Substitutions at the interface between a minibinder and a GCN5 N-acetyltransferase

The target is a GCN5 N-acetyltransferase from Hungatella, or possibly a single domain of it. The binding site spans several strands, rich in nonpolar residues, together with neighbouring helices and loops.

The target sequence is: MDIKIKKGTMQHRKDCEEALLNSELGKRYFASEGSGESAVLEGLEQGNLYIALIKDRCAGFFYYIPKGCFHSFPYLHLIAVKEEYRGQGIGRKLIDYLENVVCADAHKLFLFDRKVHPVK

The starting design, a 76-residue minibinder, is: MKKIERIVISEEELEKLRKLFEKYGDNLTPKIVKEEFKGYEYPEILAKLAMERKKIFKGRKPDFDKYYPPVDLGEV

Co-folded model of the target and the binder:
């Protein structure tokens, strides 16, 4: 399966909204009418939202904040994959692209993960 | 050769930090945070994050929803 990752444009705005709003992230934190759409638009306008394409169809996205922590470190703000595309490694490809391409010059990437257990 | 370090903070750690802010408010210090997170992976980073958030919200209306919704990496 060929996954292409590129900077998002308004062309894919609806796909990103679908991915976010149908996710647990979207349901928990973007339940207010219009809030998820505004977050996607914000990421697109800032040039900080990237999409994953499968045969020209947008399967998902991430939105990161370049100086999101301590005015220095990039922060993964949002990531979502459309329900039909989940479990196929697309999320990992998106994060790998963020770490290795978009933030290649950074020493640290911050994220907050719902499912991580802090005591091992 | 060089690989970016991924710093992952859990929802549980964020909730614990939120409770510390509720308890101490502007009196929250790095020492209090480090003691509360003793035994966790990132007590020093959590203390820095707490102080950054203390600055952001002091004297201003907080926008918690904008800054720190935890993602769900199991769903992507």
């Amino acid at each position: 399966m060929d996954i292409k990752i590129k900077k998002g444009t308004m062309q894919h705005r609806k796909d990103c909204e679908e991915a976010l709003l149908n996710s647990e992230l979207g349901k928990r934190y973007f339940a207010s009418e219009g809030s998820g759409e505004s977050a996607v638009l914000e990421g697109l306008e800032q040039g900080n939202l990237y999409i994953a394409l499968i045969k020209d169809r947008c399967a998902g996205f991430f939105y990161y904040i370049p100086k999101g922590c301590f005015h220095s470190f990039p922060y993964l703000h949002l990531i979502a994959v459309k329900e039909e595309y989940r479990g196929q490694g697309i999320g990992r490809k998106l994060i790998d692209y963020l770490e290795n391409v978009v933030c290649a010059d950074a020493h640290k990437l911050f994220l907050f993960d719902r499912k991580v257990h802090p005591v091992k | 050769m060089k690989k970016i370090e991924r710093i992952v903070i859990s929802e549980e750690e964020l909730e614990k930090l939120r409770k510390l802010f509720e308890k101490y408010g502007d009196n929250l210090t790095p020492k209090i945070v480090k003691e509360e997170f003793k035994g966790y992976e990132y007590p020093e980073i959590l203390a820095k994050l707490a102080m950054e958030r203390k600055k952001i919200f002091k004297g201003r209306k907080p926008d918690f929803d904008k800054y720190y919704p935890p993602v769900d990496l199991g769903e992507v």

The binder's first strand pairs with the target's backbone from His107 to Asp113, and its long C-terminal loop runs past target Tyr29 and Ile79 to Arg86. All structures and outcomes described here are computed, and none is measured. Each round modifies the working design, the best one so far, and is judged against it.

Round 1 changes isoleucine 45 to threonine and tyrosine 68 to leucine. Ile45 rests on target Phe110, and Tyr68 on target Tyr75 and Phe112. The pair is predicted to be highly damaging. Thr45 still meets Phe110 and Leu68 keeps Phe112, but contact with Tyr75 is lost. This aromatic patch may prefer a ring at 68, a fully nonpolar residue at 45, or both.

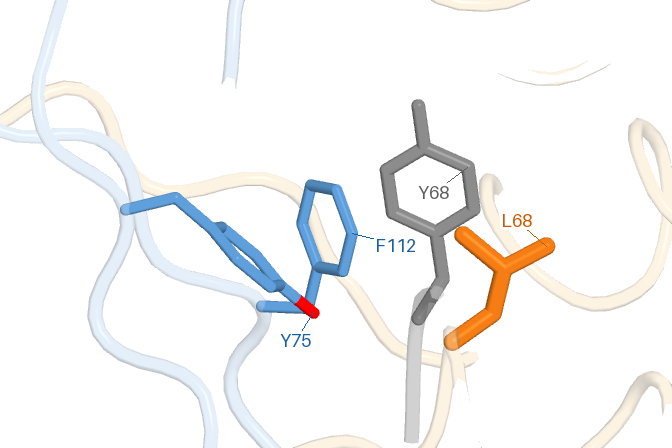
Tyrosine 68 to leucine beside target Tyr75 and Phe112, with the old side chain in gray, the new one in orange and target residues in blue. The close-ups each come from a single predicted structure, whose polar contacts are dashed; the text goes by what most predictions agree on, which may be fewer bonds.

Round 2 converts arginine 6 to lysine and isoleucine 9 to glutamate. Arg6 forms a salt bridge with target Glu99 and touches Leu111, while Ile9 hydrogen-bonds through its backbone to target Leu111 and Asp113 and lies against Phe112. The variant is expected to be a far weaker binder. It cannot be placed reliably on the target, so its contacts are unknown. A carboxylate beside Phe112 is a plausible cause, although lysine's shorter reach could also matter.

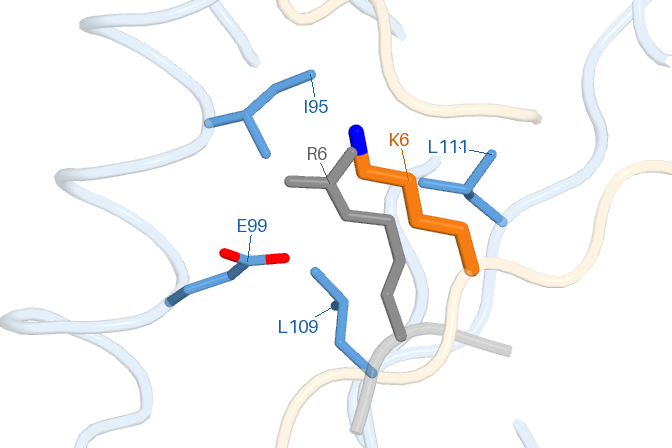
Arginine 6 to lysine, with the variant laid onto the earlier design's pose, near target Ile95, Glu99, Leu109 and Leu111.

Round 3 takes valine 8 to methionine and tyrosine 68 to isoleucine. Val8 touches target Leu111 and Val116, and Tyr68 lies on target Tyr75 and Phe112. This design is predicted to bind much worse. The binder shifts, bringing Met8 against target Asp113 and Lys115 and leaving Ile68 without a consistent partner. Binder Lys3 and Glu5 now pair with target Leu109 and Leu111, which suggests that the strand has slipped into a less favorable register.

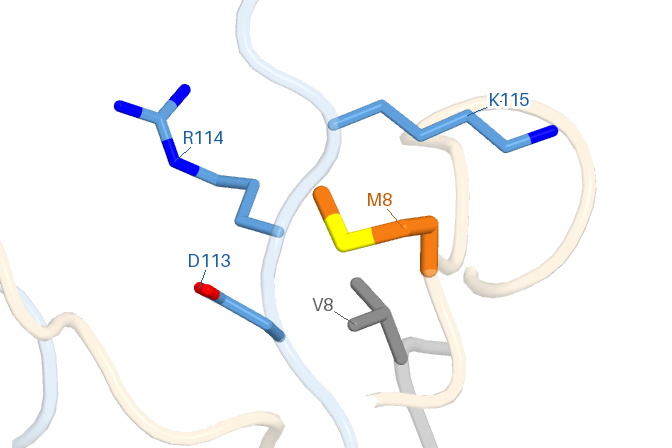
Valine 8 to methionine, with the old binder laid onto the new pose, near target Asp113, Arg114 and Lys115.

Round 4 changes glutamate 13 to valine in the binder's first helix, where the glutamate touches target Pro118. The substitution is predicted to weaken binding. Val13 makes no lasting contact, binder Glu12 also leaves Pro118, and binder Asp72 loses its salt bridge to target Arg114. Valine's branched side chain suits helices poorly and may disturb this segment.

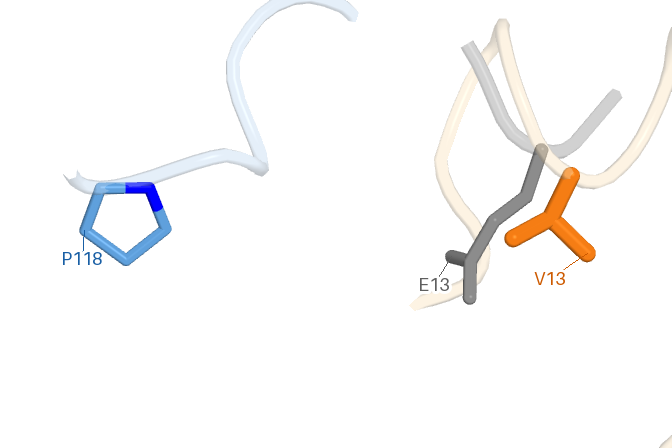
Glutamate 13 to valine, shown with target Pro118.

Round 5 alters the C-terminus, changing glutamate 75 to leucine and valine 76 to isoleucine. Glu75 lies against target Ser23, Glu24 and Arg86, with a hydrogen bond to the Glu24 backbone and a salt bridge to Arg86. Val76 sits among target Ile79, Ala80, Val81 and Gly91. The combination is predicted to be deleterious. Leu75 retains only contact with Glu24, and Ile76 loses Ala80. The missing polar bonds probably contribute, though the extra bulk at 76 may also count.

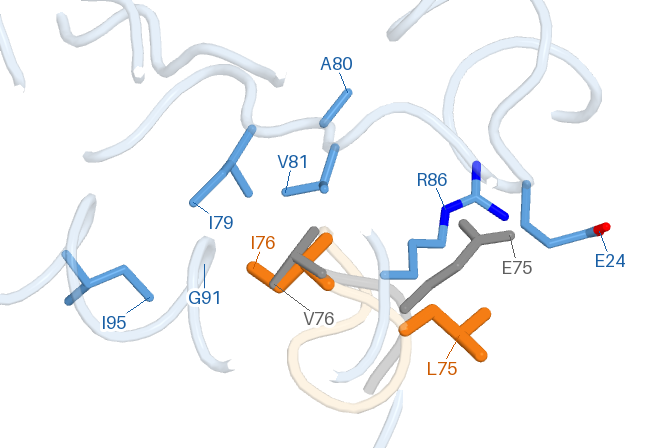
Glutamate 75 to leucine and valine 76 to isoleucine, with target Glu24, Ile79, Ala80, Val81, Arg86, Gly91 and Ile95.

Round 6 changes arginine 53 to phenylalanine in the third helix, where the arginine only grazes target Phe112. The substitution is predicted to be advantageous and enters the working design. Phe53 has no persistent target contact, and binder Glu52 loses a hydrogen bond to the backbone of target Phe70, so the contacts do not explain the gain.

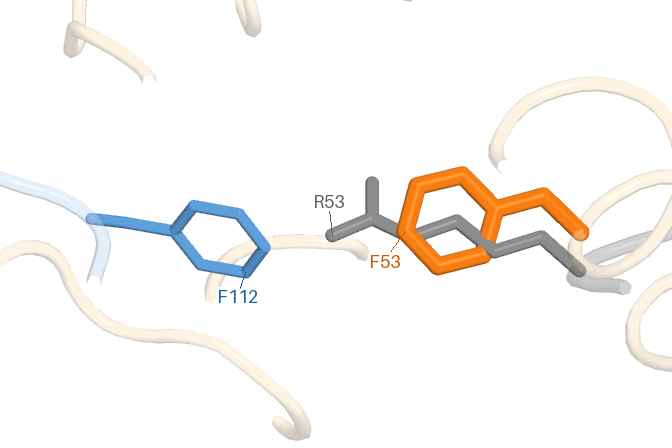
Arginine 53 to phenylalanine, shown with target Phe112.

Round 7 converts isoleucine 4 to tryptophan. Ile4 fits against target Glu99 and the stretch from Ala106 to Leu109. The variant is predicted to bind far worse. Trp4 hydrogen-bonds to Glu99 and reaches new target residues, including Leu76, Ile95 and Leu98. However, the strand slips as in round 3, and the salt bridge from binder Arg6 to Glu99 breaks. The large ring seems to find room only by displacing the strand.

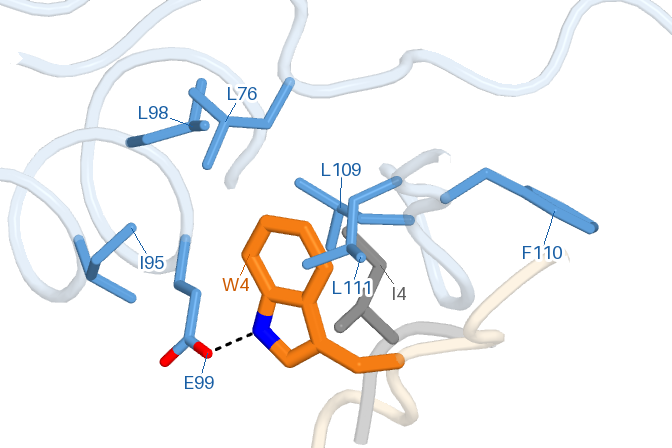
Isoleucine 4 to tryptophan, with the old binder laid onto the new pose, among target Leu76, Ile95, Leu98, Glu99 and Leu109 to Leu111.

Round 8 changes isoleucine 7 to alanine. The Ile7 side chain covers target Lys108 and Phe110, while its backbone pairs with Leu109 and Leu111. The result is expected to be a weaker binder. Ala7 preserves the pairing and still touches Phe110, but no longer reaches Lys108. A methyl group presumably buries too little surface here.

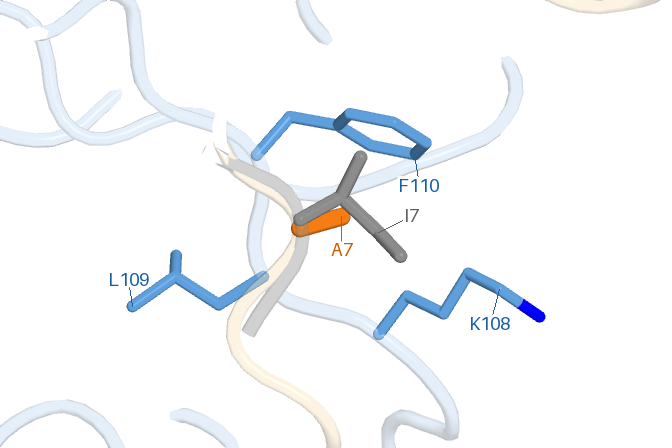
Isoleucine 7 to alanine, beside target Lys108, Leu109 and Phe110.

Round 9 takes glutamate 5 to proline and glutamate 75 to aspartate. Glu5 pairs with the backbone of target His107 and Leu109 and forms a salt bridge with Lys108, while Glu75 engages target Ser23, Glu24 and Arg86. Together they are predicted to weaken binding greatly. Asp75 keeps the polar bonds but loses Ser23, and Pro5 loses both the His107 hydrogen bond and the salt bridge. Proline, which has no amide hydrogen for strand pairing, is the likelier cause.

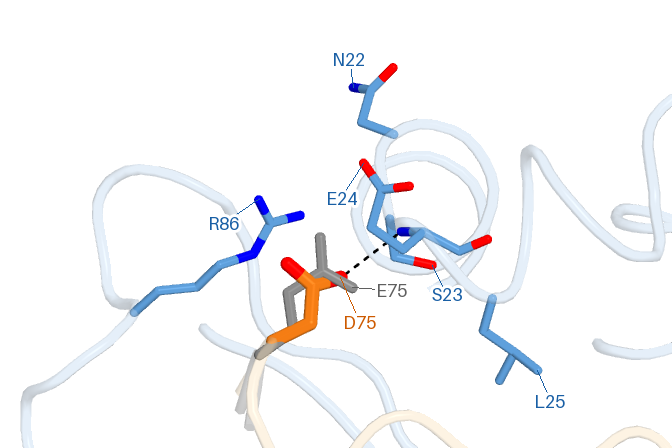
Glutamate 75 to aspartate, near target Asn22 to Leu25 and Arg86.

Round 10 changes only glutamate 75 to glycine, again beside target Ser23, Glu24 and Arg86. This is predicted to be damaging. Just a backbone hydrogen bond to Arg86 remains. The glutamate's packing and polar bonds therefore appear to outweigh any repulsion from Glu24, although glycine's flexibility may add to the cost.

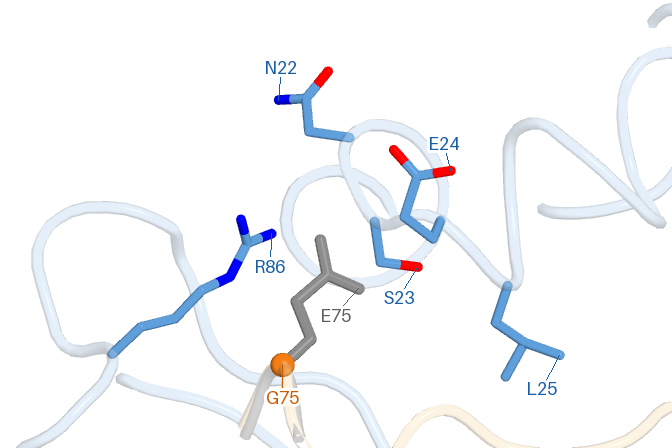
Glutamate 75 to glycine, near target Asn22 to Leu25 and Arg86.

Round 11 converts isoleucine 4 to leucine and valine 76 to phenylalanine. Ile4 contacts target Glu99 and Ala106 to Leu109, and Val76 contacts target Ile79 to Val81 and Gly91. The design is predicted to bind much worse. Both new residues keep those partners, and Phe76 adds a backbone hydrogen bond to target Gly87. Nearby, binder Val71 and Leu73 lose target Leu78 and Ile95 respectively. The ring may lever the loop away, though an effect of Leu4 cannot be excluded.

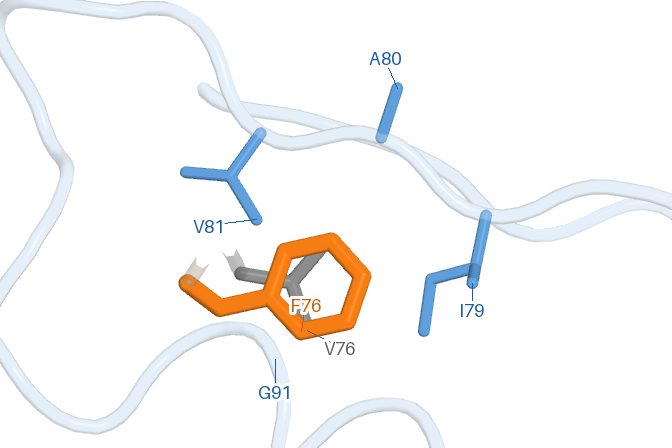
Valine 76 to phenylalanine, among target Ile79, Ala80, Val81 and Gly91.

Round 12 changes glutamate 11 to tyrosine. Glu11 hydrogen-bonds to target Tyr29, pairs with the Asp113 backbone and leans on Arg114. The substitution is predicted to be neutral and is not kept. Tyr11 loses the Tyr29 bond but maintains the rest, suggesting that this bond is dispensable.

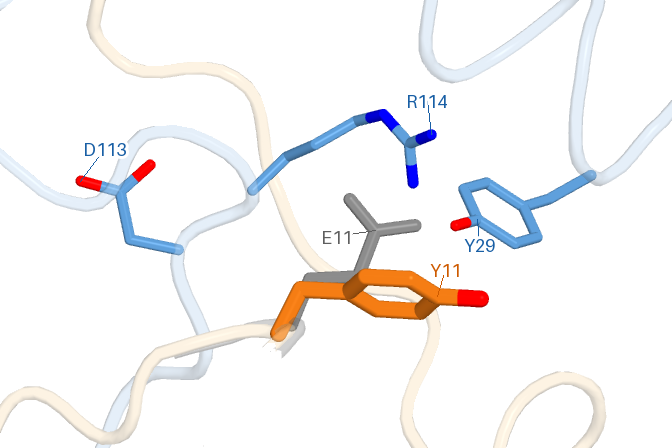
Glutamate 11 to tyrosine, with target Tyr29, Asp113 and Arg114.

Round 13 takes glutamate 5 to arginine and aspartate 65 to methionine. Glu5 has its strand pairing and its salt bridge to target Lys108, and Asp65 touches target Tyr29. The pair is predicted to strengthen binding greatly, and both join the working design. Arg5 keeps the pairing without the salt bridge, and Met65 stays on Tyr29. Binder Phe53, Pro69 and Asp72 gain packing against target Phe112, Leu25 and Arg114 respectively. Methionine may suit the aromatic ring better than a carboxylate and help seat the loop, but the two contributions cannot be separated.

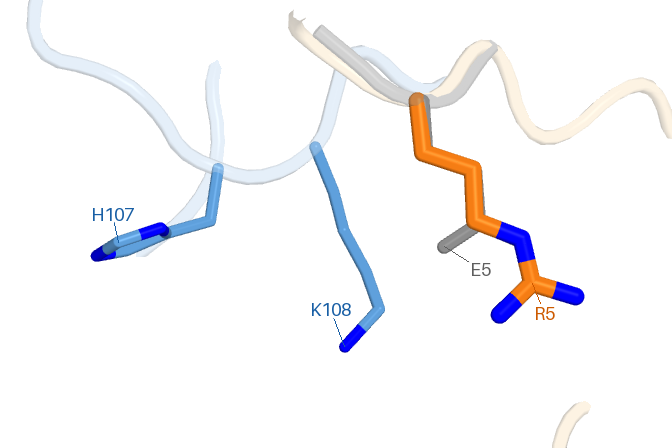
Glutamate 5 to arginine, beside target His107 and Lys108.

Round 14 changes lysine 3 to methionine and valine 71 to threonine. Lys3 merely brushes target His107, whereas Val71 rests on target Leu78 and Ile79 and makes backbone hydrogen bonds with Phe112 and Arg114. The combination is predicted to be strongly deleterious. Met3 remains peripheral, but Thr71 moves to hydrogen-bond with the backbone of target Leu76, His77 and Phe112, and binder Leu49 and Phe53 lose Phe112. The hydroxyl's need for a polar partner probably rearranges the loop.

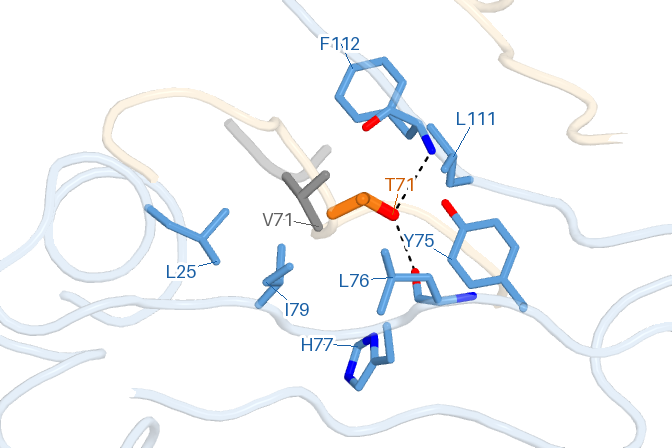
Valine 71 to threonine, among target Leu25, Tyr75 to His77, Ile79, Leu111 and Phe112.

Round 15 converts arginine 5 to asparagine and valine 8 to phenylalanine. Arg5 pairs with target His107 and Leu109, and Val8 touches target Leu111. The variant is expected to be a much weaker binder. Those contacts persist and so offer no explanation. Elsewhere new salt bridges form, but binder Leu49 and Phe53 leave target Phe112, and binder Pro69 leaves target Leu25, perhaps because the binder sits differently.

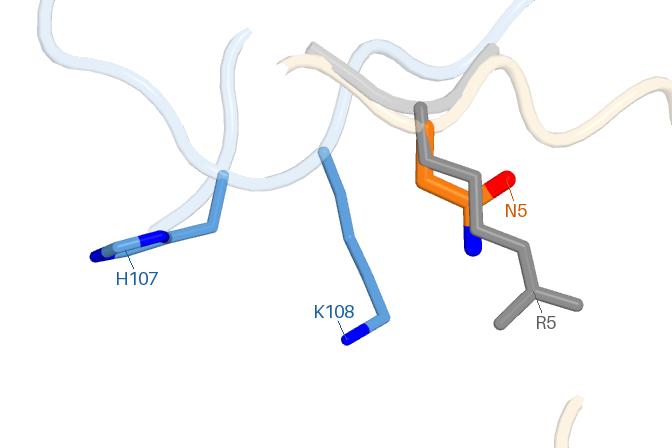
Arginine 5 to asparagine, beside target His107 and Lys108.

Round 16 changes arginine 6 to threonine and isoleucine 7 to serine. Arg6 bridges to target Glu99 and touches Leu111, and Ile7 covers target Lys108 and Phe110. The pair is predicted to be severely damaging. Thr6 replaces the salt bridge with a hydrogen bond, and Ser7 keeps the backbone pairing and Phe110 but loses Lys108. As with Ala7, pairing seems unable to compensate for smaller side chains.

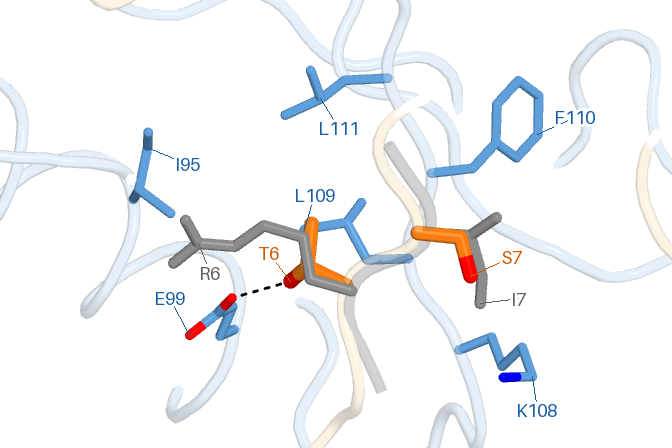
Arginine 6 to threonine and isoleucine 7 to serine, with target Ile95, Glu99 and Lys108 to Leu111.

The best design overall comes from round 13 and carries Arg5, Phe53 and Met65. It is predicted to bind far better than the starting design, and its interface is modelled with confidence.

Its sequence is: MKKIRRIVISEEELEKLRKLFEKYGDNLTPKIVKEEFKGYEYPEILAKLAMEFKKIFKGRKPDFMKYYPPVDLGEV

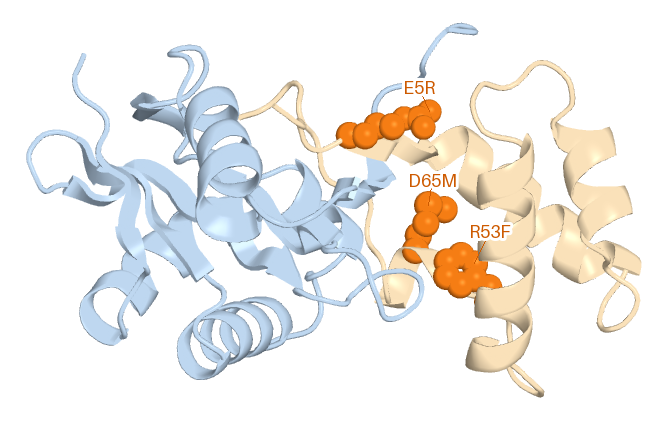
The whole final complex, with the target in pale blue, the binder in pale orange and side chains that differ from the start as orange spheres.

The predictions favor a binder strand held in register along target His107 to Asp113, with branched aliphatic residues at binder positions 4, 7, 8 and 9 and Arg6 facing target Glu99. Binder position 5 appears to need an intact backbone amide more than a negative charge, and position 11 tolerates tyrosine. The target's Tyr29, Tyr75 and Phe112 are best covered by nonpolar or aromatic side chains, here the binder's Leu49, Phe53, Met65 and Tyr68. Further along the binder's loop, the predictions favor compact nonpolar residues at 71 and 76 and a glutamate at 75 for target Arg86.

Single substitutions argue against a bulky ring at binder position 4, valine at 13, and trimming the side chain at 7 or 75. Paired substitutions argue, less certainly, against proline or short polar residues in the strand, a charge at 9, added bulk at 8 or 76, loss of the ring at 68, and a hydroxyl at 71.